Engineer: The target is a bacterial ubiquitin Mut7-C domain-containing protein, possibly just one domain of it: MALRLMLAATLRRYIPGYNGETGYEVSVEQASTVRDLCRQLRVPEKEVKLIMIDGVAAGWDSILTGNERVALFPPIGGG

The starting binder is a nanobody: EVQLVESGGGLVKPGGSLRLSCAASGFTDSNYPMAWFRQAPGKEREFVSAILRKGLKLYADSVKGRFTISRDNAKNSLYLQMNSLRAEDTAVYYCAAEQNPYYSPFTEEGWAYWGQGTLVTVSS

Predicted structure:
Amino acid sequence: MALRLMLAATLRRYIPGYNGETGYEVSVEQASTVRDLCRQLRVPEKEVKLIMIDGVAAGWDSILTGNERVALFPPIGGG
Amino acid sequence: EVQLVESGGGLVKPGGSLRLSCAASGFTDSNYPMAWFRQAPGKEREFVSAILRKGLKLYADSVKGRFTISRDNAKNSLYLQMNSLRAEDTAVYYCAAEQNPYYSPFTEEGWAYWGQGTLVTVSS
């Protein structure tokens, strides 16, 4: 099972080798939250403004089972 | 004291396979994150693969589909099955354990403990 992590703008710097077209695939064996995923990858929560799961707005405590498309967006910063 | 000992390196032809092992000791439980890095001559140590908490598995794009990371918690051992080897996979492969709380798992600084390395040479 593979979760697809899609990162917008400056968030991509936290995943070396991030592919702008396909994102980054992560294998997830146990249920976890978006928060836990980001903590383990060292993606800072304060730099993420919006979370989308399979095209639907979601939260930090949303449960991931390993087949989702998770998109993270930073704050709007004009730059 | 914490120790990580890699083994399984050697000389292999392109297209071949090797299985690396990393024996860990001195840890108080078996749930700590572990990773493989490699260093080719003249290059910095680069991320290859990791198993993080809750079985989260990561691979560098260059090895996806060819390398498989696994672990045996009962033996405190980490493995890297390397298939379809290429000349550019030639490097010293290092085992690492325990994530540093402030650094990316994709970087050398992201890991607290390191083994001595095992040499993998892919050559005709």

Where do they meet?

Analyst: Every structure and binding outcome here is computed, not measured. Numbering runs sequentially along each chain, without an antibody scheme.

The binder's CDR2 loop lies along the target's Tyr24 to Ser27 strand, with Leu56 and Leu58 against a hydrophobic patch formed by target Val26, Leu37 and Leu41. CDR3 meets target Gln40 and Arg42 around the end of a helix, and reaches the loop carrying Pro16. Each step modifies the reference, meaning the best design so far.

Engineer: Would p.Pro101Tyr + p.Pro105Ile make a stronger or weaker candidate?

Analyst: Weaker, by prediction. In CDR3, Pro101 hydrogen-bonds through its backbone to target Arg42, while Pro105 rests against target Leu41 and Arg42. The variant cannot be placed reliably. Removing two rigid prolines may loosen the loop, though neither swap is isolated.

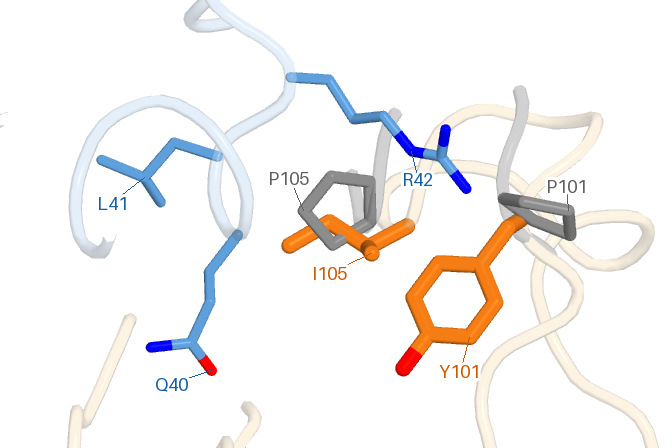
The p.Pro101Tyr + p.Pro105Ile swaps near target Gln40, Leu41 and Arg42, with old side chains gray, new ones orange and target residues blue. Dashes in these pictures mark polar contacts in a single prediction; the discussion ignores those that don't recur across predictions.

Engineer: Does p.Gly55Ser + p.Tyr102Phe + p.Phe106Thr tend to improve or spoil binding?

Analyst: It tends to spoil predicted binding, leaving the pose uncertain. Binder Gly55 and Tyr102 only graze the target, but Phe106 sits against its Ile15, Pro16, Tyr24 and Leu41. Threonine may be too short to reach that surface, although the other swaps could contribute.

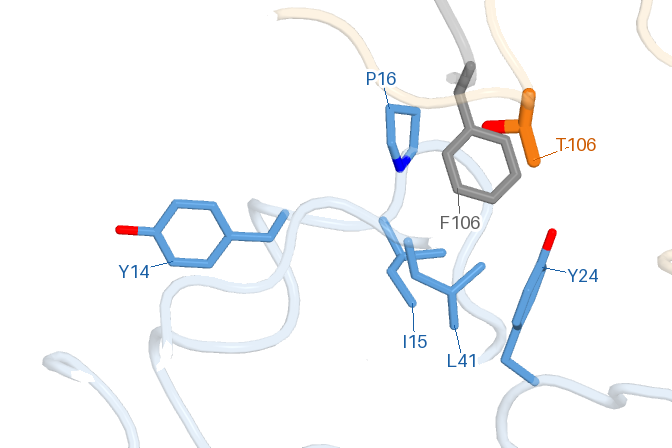
The p.Phe106Thr swap beside target Ile15, Pro16, Tyr24 and Leu41.

Engineer: How does p.Pro101Gly + p.Tyr102Trp compare with the reference?

Analyst: It outperforms the reference in predicted affinity, and both swaps carry forward. Gly101 keeps the backbone hydrogen bond to target Arg42. Where tyrosine only brushes that arginine, Trp102 lies against both it and target Arg39, and a broad aromatic ring suits arginine's flat, charged end. Binder Asn100 and Tyr103 lose their backbone bonds to Arg42, and Leu56 leaves target Val28. The gain belongs to the pair.

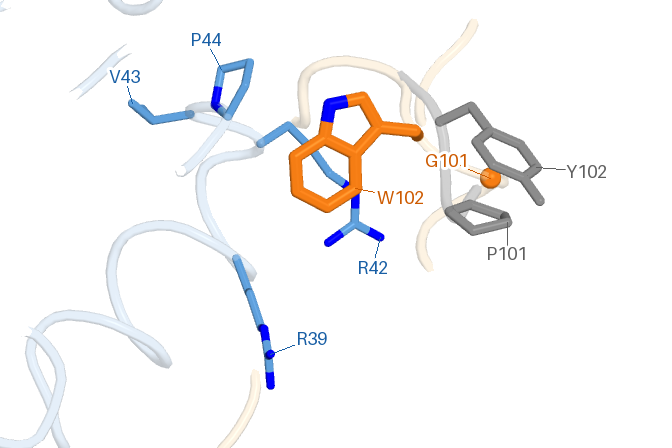
The p.Pro101Gly + p.Tyr102Trp swaps beside target Arg39 and Arg42.

Engineer: Does p.Leu56Met weaken or strengthen the grip?

Analyst: It strengthens the modelled grip and joins the reference. This CDR2 position touches target Val26, Leu37 and Gln40 with either side chain, while binder Lys64 loses a hydrogen bond to the backbone of target Glu25. The contacts do not explain the gain; flexible methionine may simply fit the patch better.

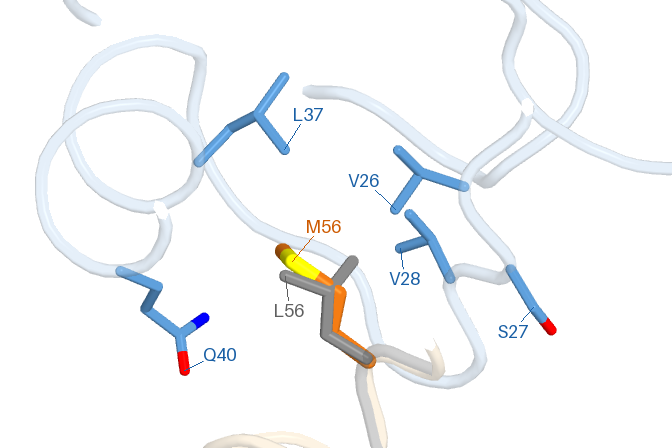
The p.Leu56Met swap among target Val26, Leu37 and Gln40.

Engineer: Is p.Gln99Lys + p.Trp102Asp + p.Gly110Tyr a stronger or weaker candidate?

Analyst: Much weaker, the predictions suggest. Binder Gln99 hydrogen-bonds to the backbone of target Gln40 and leans on Arg42; lysine instead brings a positive charge close to that arginine. Asp102 gives up tryptophan's packing, and Tyr110 skims Arg42 where glycine has no steady contact. Binder Tyr103 regains its backbone bond to Arg42. Repulsion and lost packing are plausible costs, but cannot be separated here.

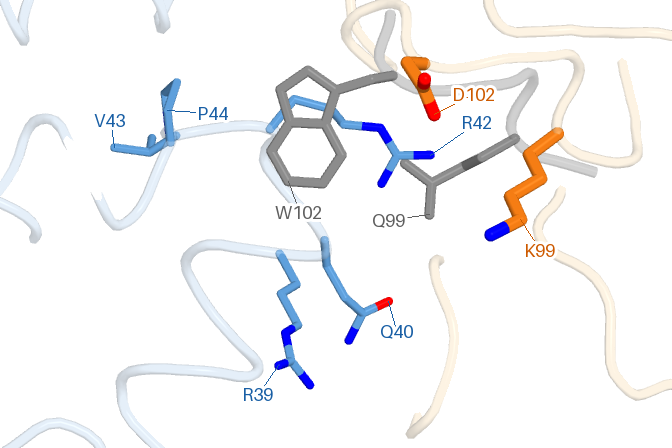
The p.Gln99Lys + p.Trp102Asp swaps near target Arg39, Gln40 and Arg42.

Engineer: Does p.Leu58Val + p.Tyr59Met + p.Ser104Met improve or spoil binding?

Analyst: It badly spoils predicted binding, and no dependable pose emerges. In the reference, Leu58 covers target Tyr24, Val26 and Leu41, the Tyr59 backbone bonds to target Tyr24, and Ser104 makes only glancing contact. Shorter valine may underfill the hydrophobic patch, though any of the three could be responsible.

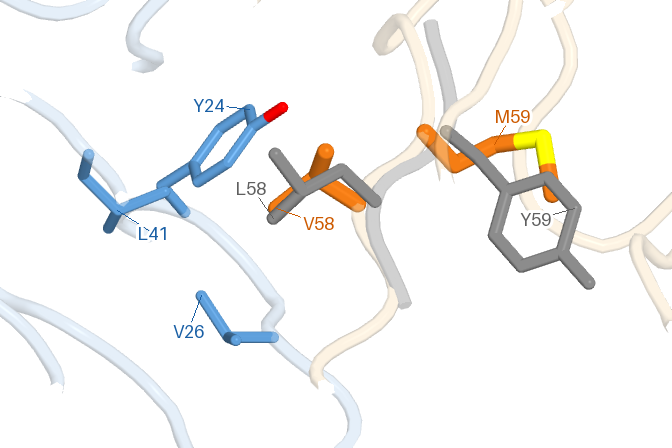
The p.Leu58Val + p.Tyr59Met swaps beside target Tyr24, Val26 and Leu41.

Engineer: How does p.Gly110Tyr alone compare with the reference?

Analyst: It falls far short in computed affinity, with no reliable placement. Binder Gly110 has no lasting target contact to lose, so CDR3 may need glycine's small size or backbone freedom here. This swap could also account for much of the earlier drop when it accompanies Lys99 and Asp102.

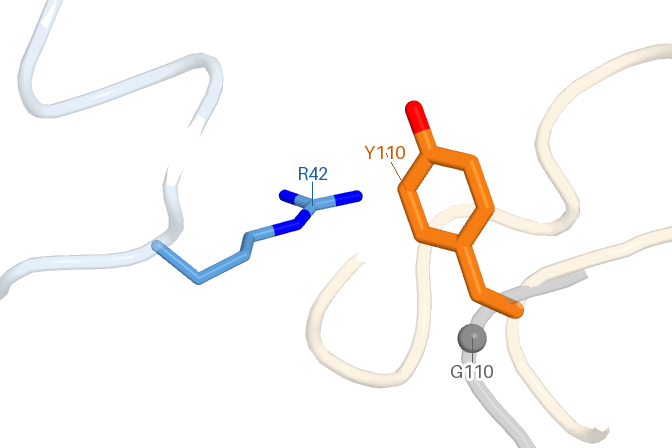
The p.Gly110Tyr swap with target Arg42.

Engineer: Does p.Tyr103Arg weaken or strengthen the grip?

Analyst: Neither; the predicted grip is essentially unchanged, and the reference keeps tyrosine. Both residues only brush target Arg42, which may be why even a positive charge is tolerated at this CDR3 position.

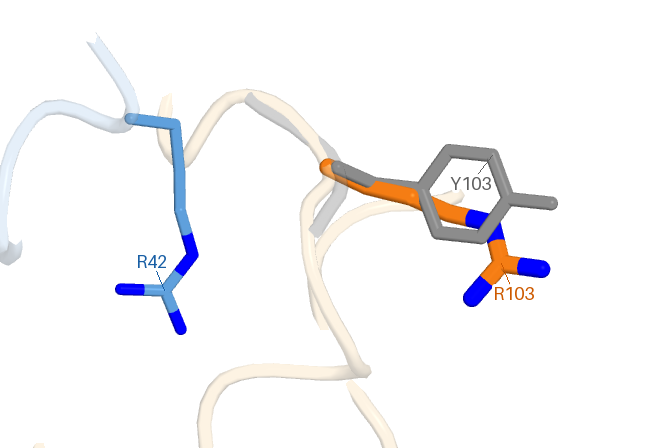
The p.Tyr103Arg swap near target Arg42.

Engineer: Would p.Arg53Glu + p.Leu58Met be stronger or weaker?

Analyst: Far weaker in the predictions, with the pose unresolved. Binder Arg53 bonds to target Gln40 through its backbone, which glutamate could in principle preserve. Reversing the charge may disturb CDR2, or methionine may fit target Tyr24, Val26 and Leu41 less well than branched Leu58.

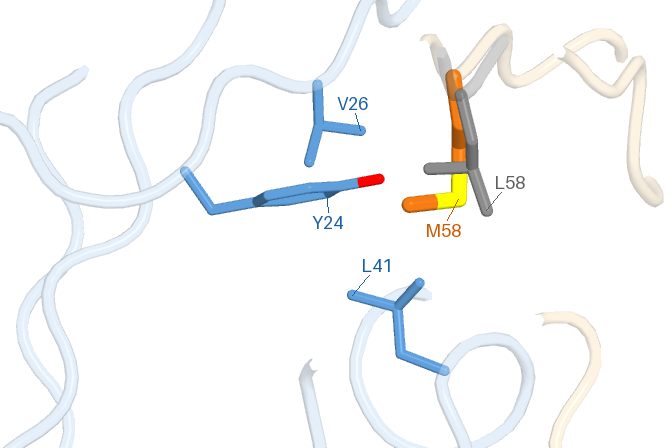
The p.Leu58Met swap beside target Tyr24, Val26 and Leu41.

Engineer: Does p.Arg53Ser + p.Trp102Gly tend to improve or spoil binding?

Analyst: It is predicted to spoil it severely, and the new contacts are uncertain. Glycine removes the ring lying against target Arg39 and Arg42 and, next to binder Gly101, may leave CDR3 too flexible. Arg53, whose backbone holds target Gln40, also changes, so the cause stays open.

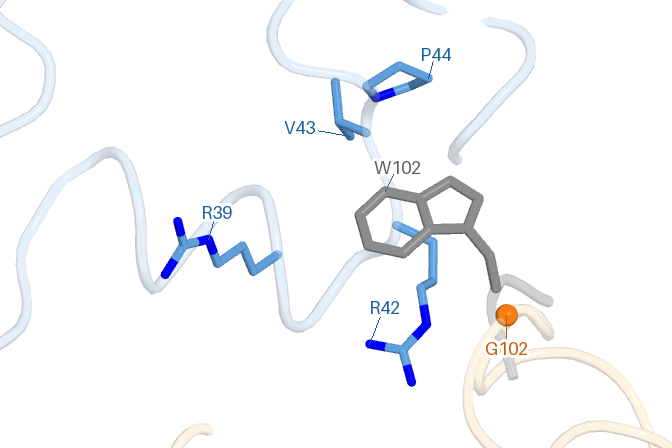
The p.Trp102Gly swap near target Arg39 and Arg42.

Engineer: How does p.Met56Asp + p.Tyr103Phe + p.Ser104Gly compare in affinity?

Analyst: It is expected to fall far short of the reference, and has no trustworthy pose. Binder Tyr103 and Ser104 hardly meet the target, whereas Met56 nestles against its Val26, Leu37 and Gln40. Burying charged aspartate on that largely hydrophobic surface is the likeliest cost, though it is not isolated.

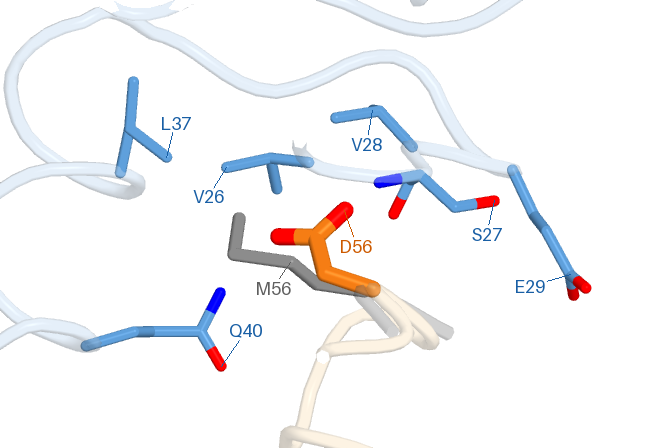
The p.Met56Asp swap, with the variant laid onto the earlier design's pose, near target Val26, Leu37 and Gln40.

Engineer: Does p.Trp102Gln + p.Phe106Glu + p.Thr107Arg weaken or strengthen the grip?

Analyst: It strengthens the predicted grip, and all three swaps enter the reference. Glu106 gives up phenylalanine's contacts with target Ile15 and Leu41, keeps Pro16 and Tyr24, and adds hydrogen bonds to Tyr24 and the Gly17 backbone. This edge of the site thus offers polar partners that a phenyl ring cannot use.

Arg107 reaches target Pro16, where threonine has no steady contact, while Gln102 retains only a light touch on target Arg42. Elsewhere, binder Ser104 settles against Pro16 and framework Lys64 forms a salt bridge with target Glu25. Binder Tyr59 loses its bond to Tyr24, and Pro105 its contact with Arg42. The new interactions seem collectively to outweigh the losses.

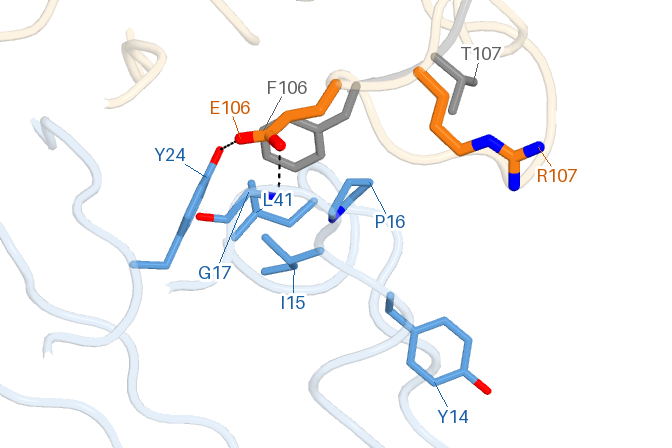
The p.Phe106Glu + p.Thr107Arg swaps beside target Pro16, Gly17 and Tyr24.

Engineer: Is p.Leu52Phe + p.Lys57Met + p.Ser104Asp a stronger or weaker candidate?

Analyst: Much weaker as modelled, with no settled pose. Binder Lys57 pairs backbones with target Ser27 and forms a salt bridge with Glu29, which neutral methionine cannot make. Phenylalanine might also crowd target Gln40, where Leu52 rests, and aspartate may suit target Pro16 less than Ser104 does.

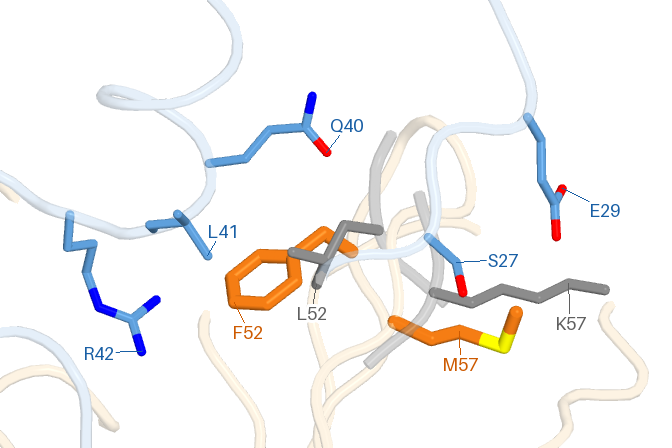
The p.Leu52Phe + p.Lys57Met swaps near target Ser27, Glu29 and Gln40.

Engineer: Does p.Gln102Tyr improve or spoil binding?

Analyst: It greatly spoils predicted binding. Either residue only grazes target Arg42, but binder Gln99 loses its hold on target Gln40 and Arg42, and Lys64 loses its salt bridge to target Glu25. Restoring the starting tyrosine seems to act indirectly, perhaps by shifting the loop.

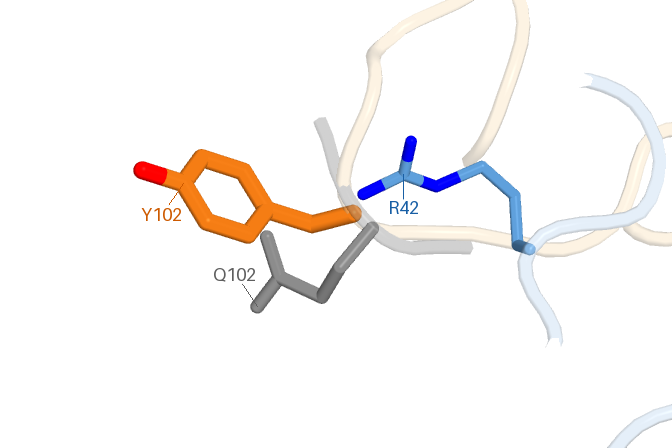
The p.Gln102Tyr swap near target Arg42.

Engineer: How does p.Gln99Ala compare with the reference?

Analyst: It falls short in predicted affinity. Alanine loses both the hydrogen bond to the target's Gln40 backbone and the packing against Arg42. Binder Arg53 gains contact with Gln40 as Met56 loses it. Glutamine's reach and neutral amide appear useful at this helix end.

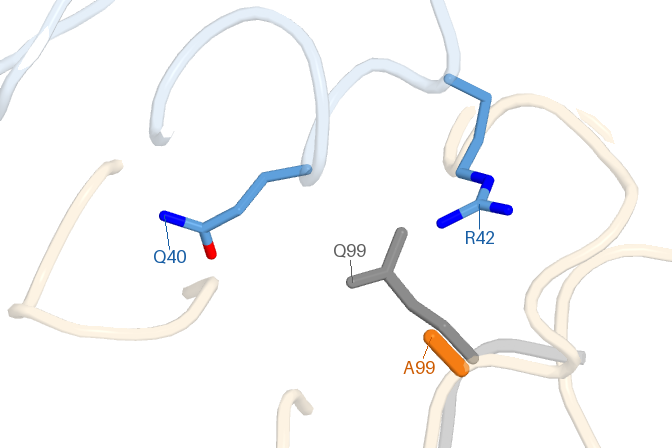
The p.Gln99Ala swap beside target Gln40 and Arg42.

Engineer: Does p.Glu106Phe + p.Glu109Asp weaken or strengthen the grip?

Analyst: It sharply weakens the computed grip. Phe106 recovers target Ile15 and Leu41 but forfeits the hydrogen bonds to Gly17 and Tyr24. Binder Lys57, Tyr59 and Tyr103 gain contacts, yet Gln99 releases target Gln40 and Arg42, and Met56 also leaves Gln40. This hints that Glu106 matters, although binder position 109, without steady target contact in either form, could affect loop shape.

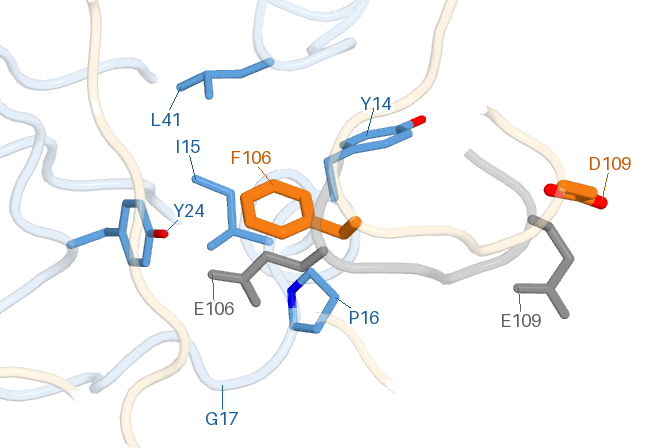
The p.Glu106Phe + p.Glu109Asp swaps with target Ile15, Pro16, Gly17, Tyr24 and Leu41.

Engineer: Would p.Gln99Ala + p.Gly101Pro + p.Arg107Thr be stronger or weaker?

Analyst: Far weaker, by prediction. Ala99 again loses the bond to target Gln40, Thr107 scarcely reaches the target Pro16 that arginine covers, and Pro101 keeps the backbone bond to target Arg42. The drop exceeds that of p.Gln99Ala alone, suggesting that Gly101, Arg107 or both contribute.

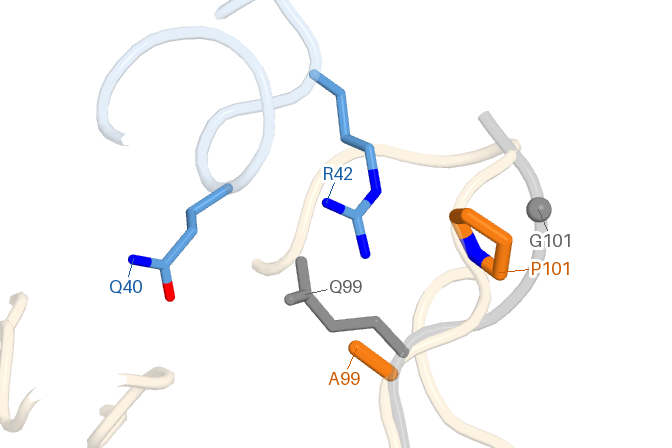
The p.Gln99Ala + p.Gly101Pro swaps near target Gln40 and Arg42.

Engineer: Which design comes out best overall?

Analyst: The one carrying p.Leu56Met + p.Pro101Gly + p.Tyr102Gln + p.Phe106Glu + p.Thr107Arg. Its predicted binding is far better than the start's, and its interface is modelled confidently. Its sequence is: EVQLVESGGGLVKPGGSLRLSCAASGFTDSNYPMAWFRQAPGKEREFVSAILRKGMKLYADSVKGRFTISRDNAKNSLYLQMNSLRAEDTAVYYCAAEQNGQYSPEREEGWAYWGQGTLVTVSS

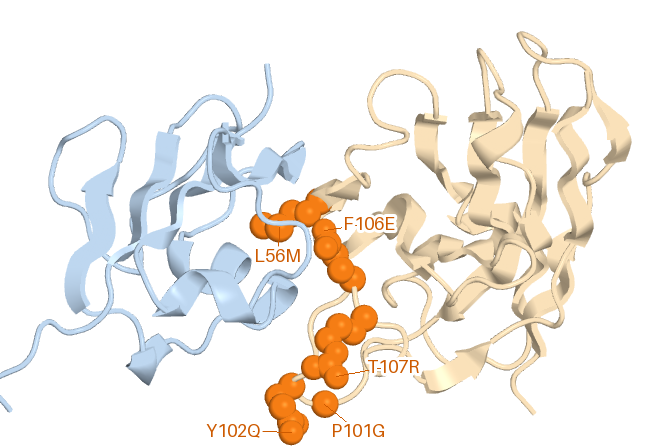
The whole final complex, with the target pale blue, the binder pale orange and side chains that differ from the start as orange spheres.

Engineer: What does this target want from a binder?

Analyst: In CDR2, the predictions favor hydrophobic Met56 and Leu58 over the target's Val26, Leu37 and Leu41, with backbone bonds from binder Arg53 to target Gln40 and from Lys57 to target Ser27. Around them, binder Lys54, Lys57 and framework Lys64 pair with the target's acidic Asp36, Glu29 and Glu25, respectively.

In CDR3, they favor Gln99 at the target's helix end and glutamine over tyrosine at 102. Gly101, Glu106 bonding to target Gly17 and Tyr24, and Arg107 against target Pro16 are supported in combinations, while Pro105 stays on target Leu41. Binder position 103 tolerates arginine.

The predictions disfavor trimming Gln99 to alanine or replacing Gly110 with tyrosine. Less certainly, since those swaps come in groups, they also argue against an acid at binder position 56, a positive charge at 99, and replacing Arg53, Lys57 or Leu58.